# Editing a nanobody against a bacterial antitoxin protein

A tryptophan ends the target's chain, offering a broad aromatic surface for a binder to rest against. The target is the antitoxin Xre/MbcA/ParS-like toxin-binding domain-containing protein from Croceicoccus pelagius, possibly just one domain of it.

Target sequence: MLSANVAIGIRQVTRNFLYSPAELTDRLDLHFNEATVLKLNKLKTRALLSSIVDDLRVIVGDRSVVNWIRASNPSFEGRSAIEVMLGDAHGVERVQRYVKAVAINPW

Starting nanobody: DVQLQESGGGSVQAGGSLTLSCTASGLLVDSLLMGWYRQAPGKERELIATILSNGRTKYKDSVQGRFIITRDNTGDNTKSTVTLQMNRLKPEDTAVYYCNTKDPLTGVQTWGQGTRVTVSS

Computed backbone of the complex, before any changes:
Amino acid sequence: MLSANVAIGIRQVTRNFLYSPAELTDRLDLHFNEATVLKLNKLKTRALLSSIVDDLRVIVGDRSVVNWIRASNPSFEGRSAIEVMLGDAHGVERVQRYVKAVAINPW
Amino acid sequence: DVQLQESGGGSVQAGGSLTLSCTASGLLVDSLLMGWYRQAPGKERELIATILSNGRTKYKDSVQGRFIITRDNTGDNTKSTVTLQMNRLKPEDTAVYYCNTKDPLTGVQTWGQGTRVTVSS
């Protein structure tokens, strides 16, 4: 078994890292108009989206982040998370709260 | 939908080892929690071991240190295989072991048919 310190080091304390607008666009596979509507240059929006991306990476893995954000989701009345974020007042906050709750107890 | 294929199981003497395997097939299965529950006669089904897409694990206390779950999500997100290595088996480990997948974000679960494990004293 690998030592606990090595395993912990792989997961490093970077959870509070803020992704740049370019990194968020890439990790969420945002179209130009979606990036514009989300206002990626706003610090609060970057923080919320960074939280969503980091938690999803842990829960579903890097490869599934984009698919999850765009899939129809019963928790959002059949809409996708991206539809909620683009269309609802406080939609990004709603998605962030949902994903954070799962990340705290994914089991 | 997710399809599960289980293998392994059988009878062993106390102190022996067994390996269970479960392969999930379907869309985005590498994003699912995978693992095993077990149900002994007269008892409720209980979580034994589970593993996230990123390899993070959780074990029931009574099997920690004896059971090892590992996961292979190689290259293709339509198949994911988990293996449960069960060491130093005890008669109280006798149960039907069910492979399980759970979507951590929706809670939707899929269950295998179950694999009997019998540990004789």

All structures and outcomes here come from computation, not from experiment. Residues are numbered sequentially along each chain.

At the start, the binder's Leu33, Thr50, Leu52 and Lys58 gather around that tryptophan, Trp107. Of the three binding loops, CDR1 and CDR2 also touch target Val60, while CDR3 reaches Ile59, Val60 and Trp68. Each step edits the best design so far, called the reference, and is compared with it.

## Step 1: p.Ser31Gly

The CDR1 edit p.Ser31Gly is predicted to be beneficial. Serine rests against target Val60, whereas glycine only grazes Ile59, Val60 and Ser64. These contacts do not explain the gain, though glycine's backbone freedom may help the loop settle. The edit is carried forward.

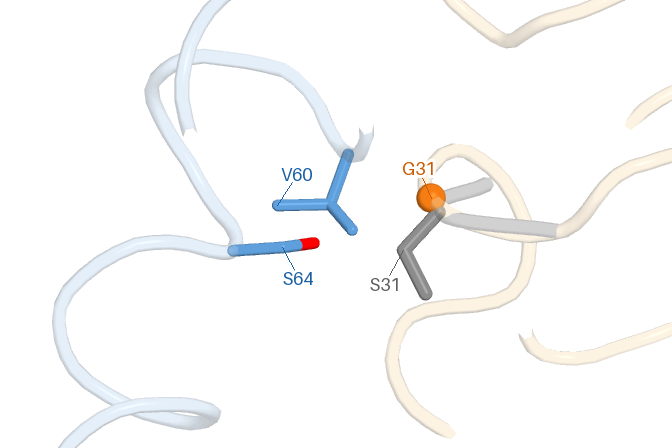
The p.Ser31Gly edit beside target Val60 and Ser64, with the old side chain in gray, the new residue in orange and the target's residues in blue. In every panel, a dashed line is a polar contact in that particular model; the text goes by what most predictions agree on, which may be fewer bonds.

## Step 2: p.Leu33Ile/p.Pro104Tyr

With p.Leu33Ile/p.Pro104Tyr, the design ranks far lower. In the reference, CDR1's Leu33 lies against target Trp107, and CDR3's Pro104 against Ile59 and Val60. The variant cannot be placed reliably, so the fault could lie with isoleucine's branching, tyrosine's large polar-tipped ring, or both. Neither is kept.

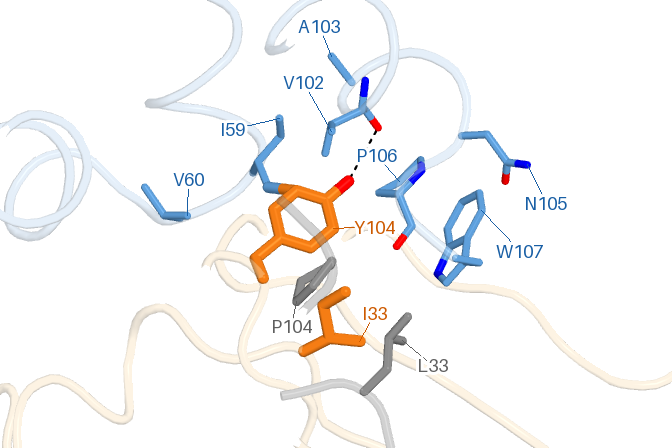
The p.Leu33Ile/p.Pro104Tyr edits near target Ile59, Val60, Pro106 and Trp107.

## Step 3: p.Leu52Phe

Making p.Leu52Phe in CDR2 is expected to give a weaker binder. Leucine touches target Pro106 and Trp107, while the larger ring reaches Val58, Ile59, Ala103 and Pro106.

The pose shifts: binder Leu47 meets Trp107 as binder Arg56 and Lys58 leave it, and Leu28 loses target Asn67. The new packing apparently does not repay the rearrangement, and the reference stands.

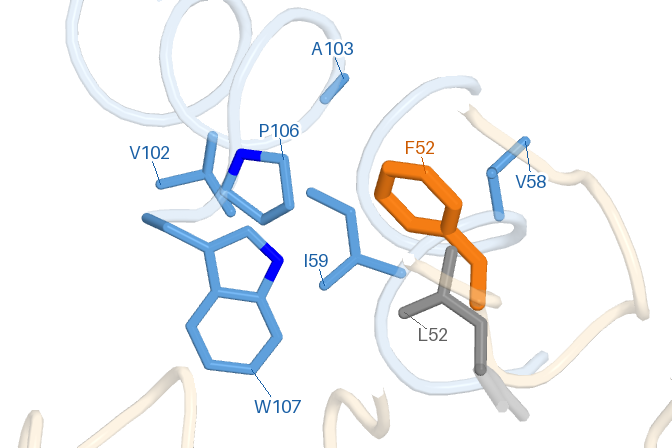
The p.Leu52Phe edit among target Val58, Ile59, Ala103, Pro106 and Trp107.

## Step 4: p.Lys58Arg/p.Leu105Asn

The pair p.Lys58Arg/p.Leu105Asn is predicted to be deleterious and is dropped. Beforehand, CDR2's Lys58 leans on target Trp107, and CDR3's Leu105 sits among target Leu56, Ile59, Val60, Trp68 and Val102. No dependable pose emerges afterward. A polar amide probably suits that hydrophobic patch poorly, although the arginine may also contribute.

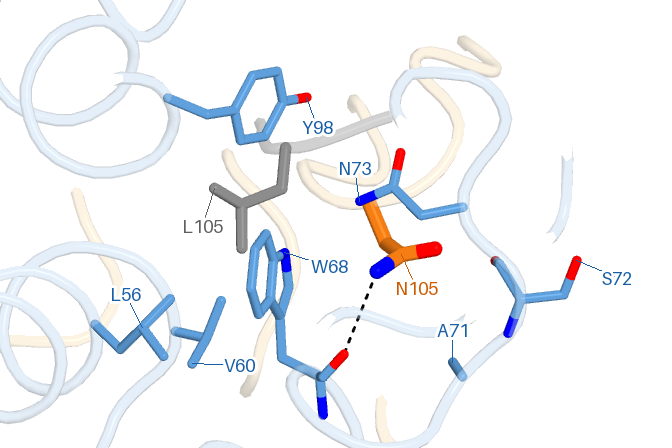
The p.Leu105Asn edit with target Leu56, Val60, Trp68 and Tyr98.

## Step 5: p.Leu52Phe/p.Pro104Phe

The design carrying p.Leu52Phe/p.Pro104Phe ranks higher and becomes the reference. Where proline touches only target Ile59 and Val60, Phe104 also reaches Leu56, Trp68, Tyr98, Val99 and Val102, which together line a hydrophobic pocket. Binder Phe52 covers target Val58, Ala103 and Pro106. The pose shifts, and binder Asp30 loses its salt bridge to target Arg63.

Since p.Leu52Phe alone ranks lower, Phe104 makes the difference in this pairing, plausibly by filling the pocket.

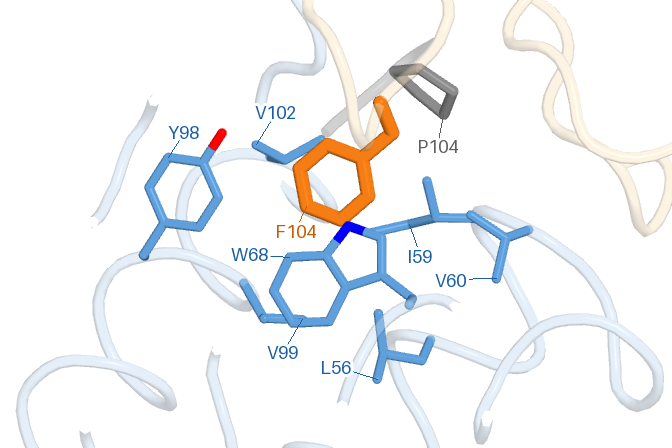
The p.Pro104Phe edit among target Ile59, Trp68, Tyr98, Val99 and Val102.

## Step 6: p.Ser53Ile/p.Gln109Met

A much weaker binder is expected from p.Ser53Ile/p.Gln109Met. In CDR2, Ile53 still touches target Val60, but both it and neighboring Asn54 lose their backbone hydrogen bonds to target Val58. In CDR3, Met109 gives up glutamine's faint contact with Trp107.

The Asp30 salt bridge returns, but that is not enough. A branched side chain may keep the two backbones from pairing, though this step does not isolate it. Both edits are discarded.

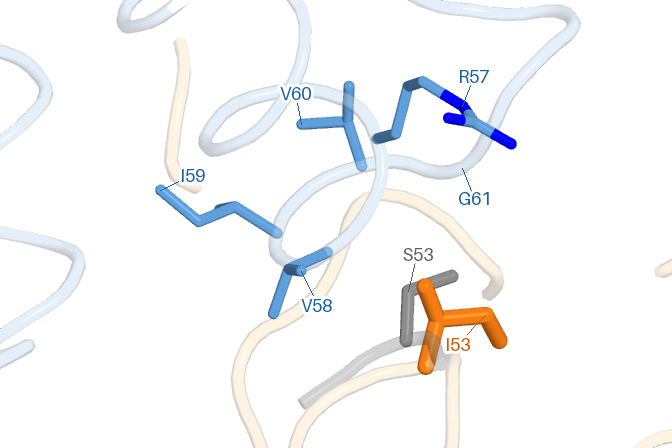
The p.Ser53Ile edit alongside target Val58, Ile59 and Val60.

## Step 7: p.Leu33Thr/p.Leu105Pro

The edits p.Leu33Thr/p.Leu105Pro are predicted to be strongly deleterious. In the reference, Leu33 contacts target Ile59, Pro106 and Trp107, and Leu105 now lies against target Trp68, Ala71 and Asn73. The variant's placement is uncertain. Threonine offers less hydrophobic surface and proline constrains the backbone, so either could be responsible. Both leucines stay.

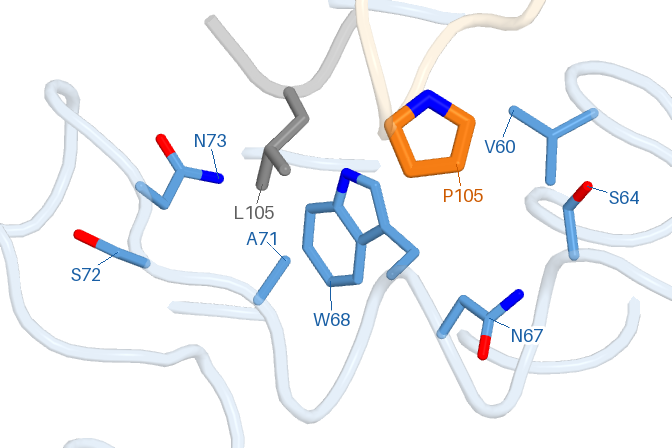
The p.Leu105Pro edit near target Trp68, Ala71 and Asn73.

## Step 8: p.Phe104Tyr

On its own, p.Phe104Tyr ranks far lower. Phenylalanine sits in the pocket around target Ile59, Trp68 and Val102, and adding just a hydroxyl leaves no trustworthy pose. The pocket likely lacks either room or a hydrogen-bond partner for that group. Phe104 remains.

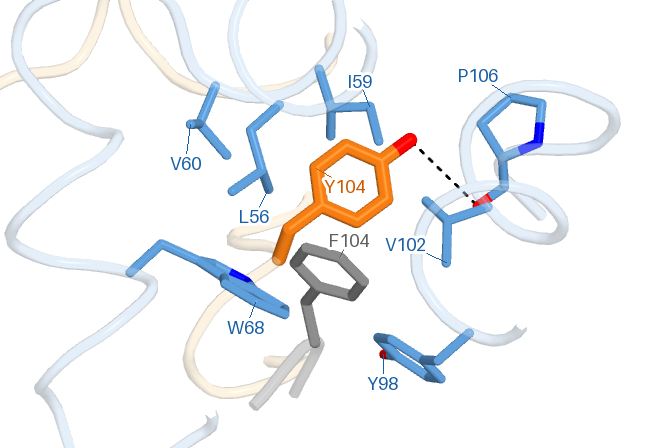
The p.Phe104Tyr edit with target Leu56, Ile59, Trp68, Tyr98 and Val102.

## Step 9: p.Phe104Leu/p.Thr106Met

The CDR3 variant p.Phe104Leu/p.Thr106Met is expected to be a far weaker binder and is set aside. It replaces both the ring in the pocket and a threonine that just brushes target Pro74, and it has no reliably modelled position. Leucine may fill the pocket less completely, but methionine's share of the loss is unknown.

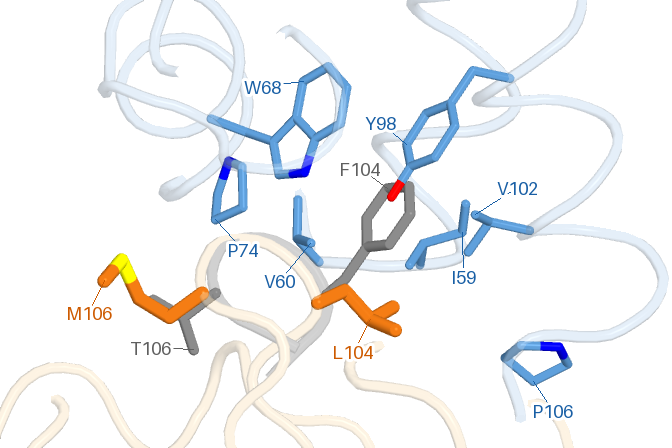
The p.Phe104Leu/p.Thr106Met edits near target Trp68, Pro74, Tyr98 and Val102.

## Step 10: p.Leu33Tyr/p.Phe104Tyr

Introducing two tyrosines, p.Leu33Tyr/p.Phe104Tyr, is predicted to be highly deleterious. The residues they replace make nonpolar contacts around target Trp107 and in the pocket, and the new contacts cannot be read with confidence. Tyr104 alone is enough for a large drop, so this says little about Tyr33. The reference is unchanged.

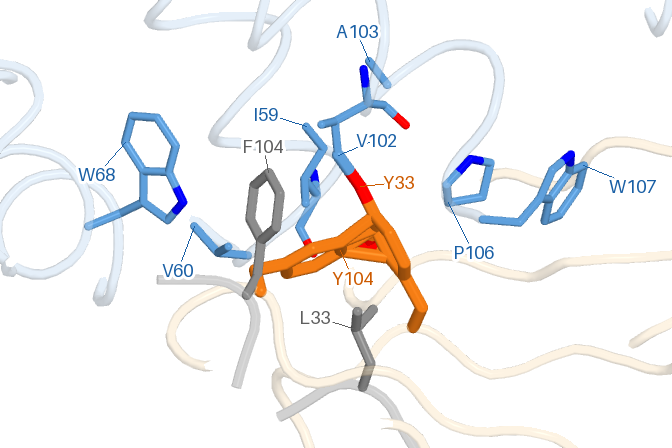
The p.Leu33Tyr/p.Phe104Tyr edits beside target Ile59, Trp68, Pro106 and Trp107.

## Step 11: p.Gly31Tyr/p.Thr50Ile

With p.Gly31Tyr/p.Thr50Ile, the design ranks far higher, and both edits are kept. Glycine hardly reaches the target, but Tyr31 lies against its Val60, Asn67 and Trp68, hydrogen bonding to the Asn67 side chain and the backbones of Asn67 and Trp68. Next door, binder Asp30 regains Arg63 and hydrogen bonds to target Ser64.

In CDR2, Ile50 keeps threonine's packing against target Pro106 and Trp107 but loses the hydrogen bond to Trp107. The contacts suggest that tyrosine's ring and hydroxyl suit this partly polar surface, though the two edits are not tested apart.

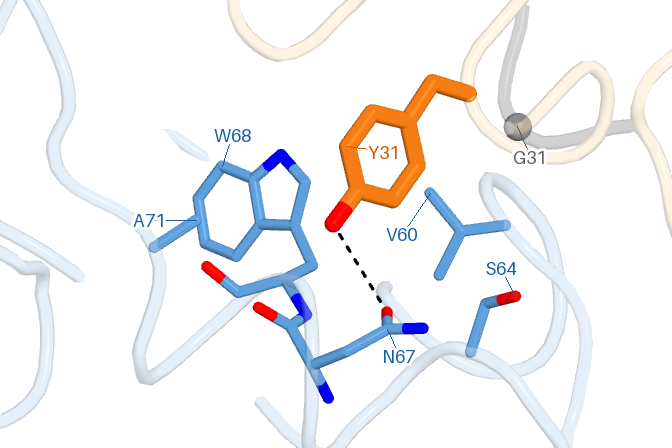
The p.Gly31Tyr edit near target Val60, Asn67 and Trp68, with the old binder laid onto the new pose.

## Step 12: p.Tyr31Trp/p.Leu105Phe

The combination p.Tyr31Trp/p.Leu105Phe is expected to be a much weaker binder. Trp31 touches the same target residues as tyrosine but makes none of its hydrogen bonds. Phe105 adds target Ser72 and Pro74 to leucine's contacts, while binder Ser53 loses its backbone bond, now with target Ile59. Extra bulk seems a poor trade for these polar links, and neither edit is retained.

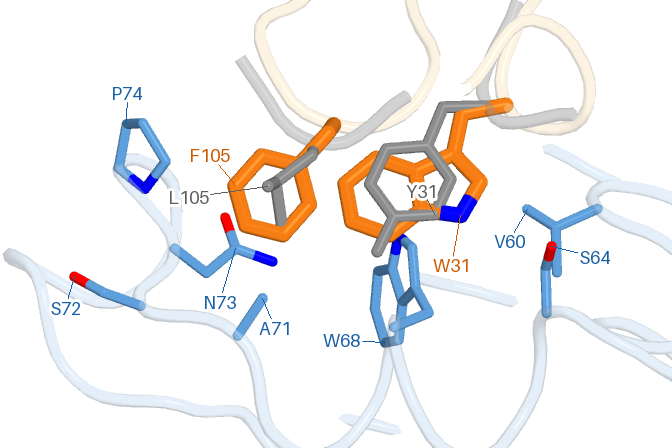
The p.Tyr31Trp/p.Leu105Phe edits with target Val60, Trp68, Ala71, Asn73 and Pro74.

## Step 13: p.Ile50Leu/p.Ser53Tyr

In CDR2, p.Ile50Leu/p.Ser53Tyr ranks far lower and is dropped. Leu50 preserves the contacts with target Pro106 and Trp107. Tyr53 lies over target Val60 and Gly61 but lacks serine's backbone bond to Ile59, and binder Tyr31 parts from Asn67. The large ring may push the binder out of register, though an effect of Leu50 cannot be excluded.

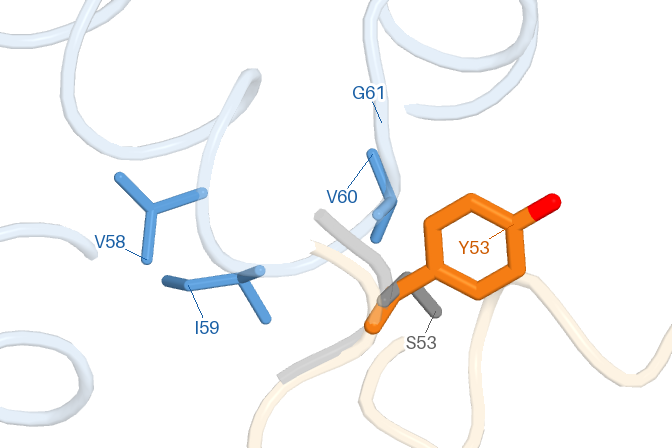
The p.Ser53Tyr edit beside target Val58, Ile59, Val60 and Gly61.

## Step 14: p.Arg56Leu/p.Phe104Leu

The prediction for p.Arg56Leu/p.Phe104Leu is deleterious, so the reference holds. At CDR2 position 56, leucine touches target Val58 as arginine does. Binder Leu104 retains target Ile59, Val102 and a backbone hydrogen bond to Trp68, but no longer packs against Trp68, Tyr98 or Val99. An underfilled pocket is the likelier cause, although the edit again has a partner.

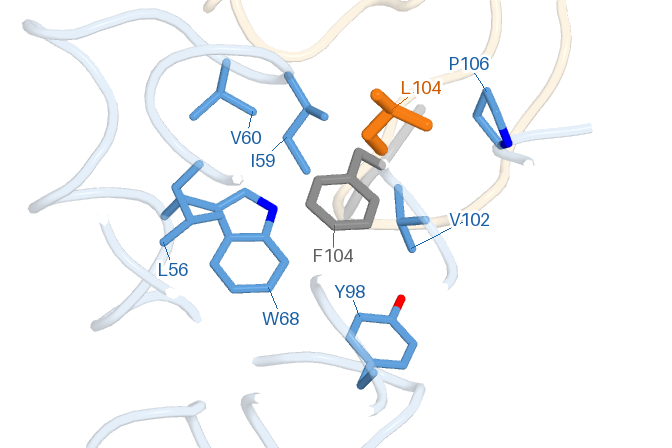
The p.Phe104Leu edit among target Ile59, Trp68, Tyr98 and Val102.

## Step 15: p.Leu105Val

A weaker binder is expected from p.Leu105Val. The shorter side chain still meets target Trp68 and Ala71 but misses Asn73, and binder Tyr31 loses its bond to the Asn67 side chain. Despite new contacts elsewhere, leucine's reach appears to matter, and it stays.

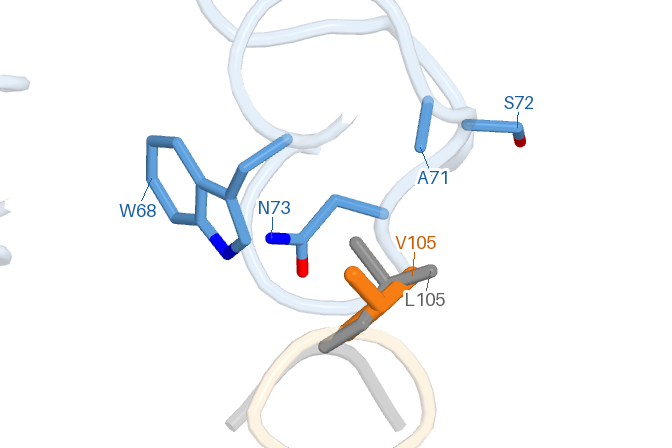
The p.Leu105Val edit next to target Trp68, Ala71, Ser72 and Asn73.

## Step 16: p.Tyr59Arg

The CDR2 edit p.Tyr59Arg is predicted to be roughly neutral. Neither side chain makes lasting contact with the target, which probably explains why swapping a ring for a charge matters so little. It is not adopted.

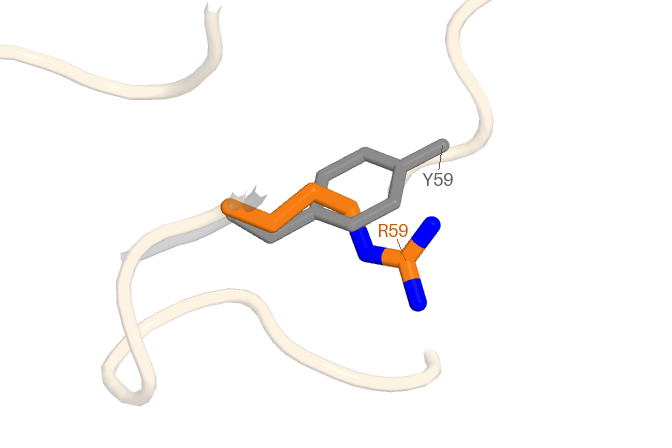
The p.Tyr59Arg edit, with the old binder laid onto the new pose and no target residue close enough to draw.

## Step 17: p.Ser53Leu/p.Asn54Asp

With p.Ser53Leu/p.Asn54Asp, the design ranks far lower, and the reference remains. Binder Ser53 and Asn54 pair backbone to backbone with target Ile59 and Val58, respectively, whereas the variant finds no convincing pose. Added bulk at 53, or a negative charge beside nonpolar Val58, could upset that close approach.

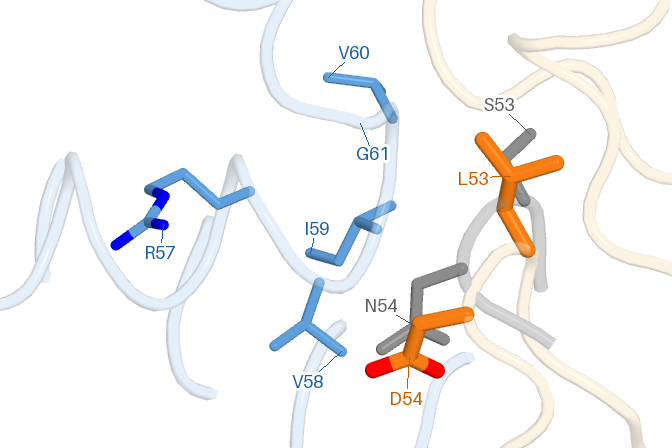
The p.Ser53Leu/p.Asn54Asp edits along target Arg57, Val58, Ile59 and Val60.

## The resulting design

The best design overall comes from step 11. It carries p.Ser31Tyr/p.Thr50Ile/p.Leu52Phe/p.Pro104Phe relative to the start, ranks far higher than that design, and has a confidently predicted interface.

Final sequence: DVQLQESGGGSVQAGGSLTLSCTASGLLVDYLLMGWYRQAPGKERELIAIIFSNGRTKYKDSVQGRFIITRDNTGDNTKSTVTLQMNRLKPEDTAVYYCNTKDFLTGVQTWGQGTRVTVSS

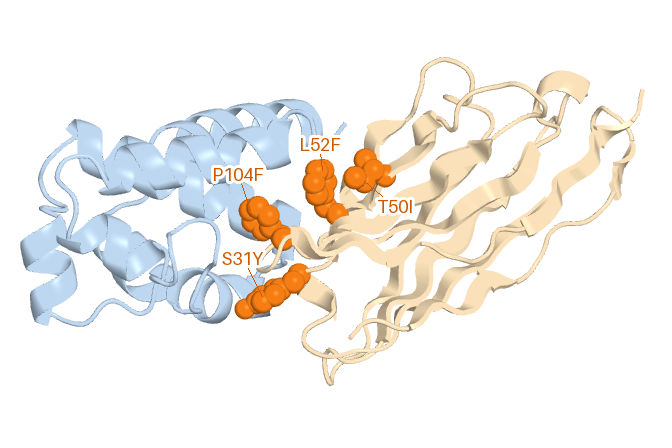
The final complex, with the target in pale blue, the binder in pale orange and the side chains that differ from the start as orange spheres.

## What this target wants from a binder

The predictions favor phenylalanine at binder position 104, in the pocket formed by target Ile59, Trp68, Tyr98, Val99 and Val102. Beside it, they favor a leucine at 105 that reaches target Asn73 and, as tested together with Ile50, a tyrosine at 31 that both packs and hydrogen bonds around target Asn67 and Trp68.

Hydrophobic binder residues Leu47, Ile50 and Phe52 cover the target's terminal Pro106 and Trp107, although Phe52 is favored only in company with Phe104. Binder Leu33 adds nonpolar contact with Val102, and acidic Asp30 pairs with target Arg63. Small, uncharged Ser53 and Asn54 appear to let CDR2 pair with the target's backbone.

The predictions most clearly disfavor tyrosine at 104 and valine at 105. On the less certain evidence of paired edits, they also argue against leucine at 104, bulky residues at 53, asparagine or proline at 105, and trading Tyr31's hydrogen bonds for a larger ring.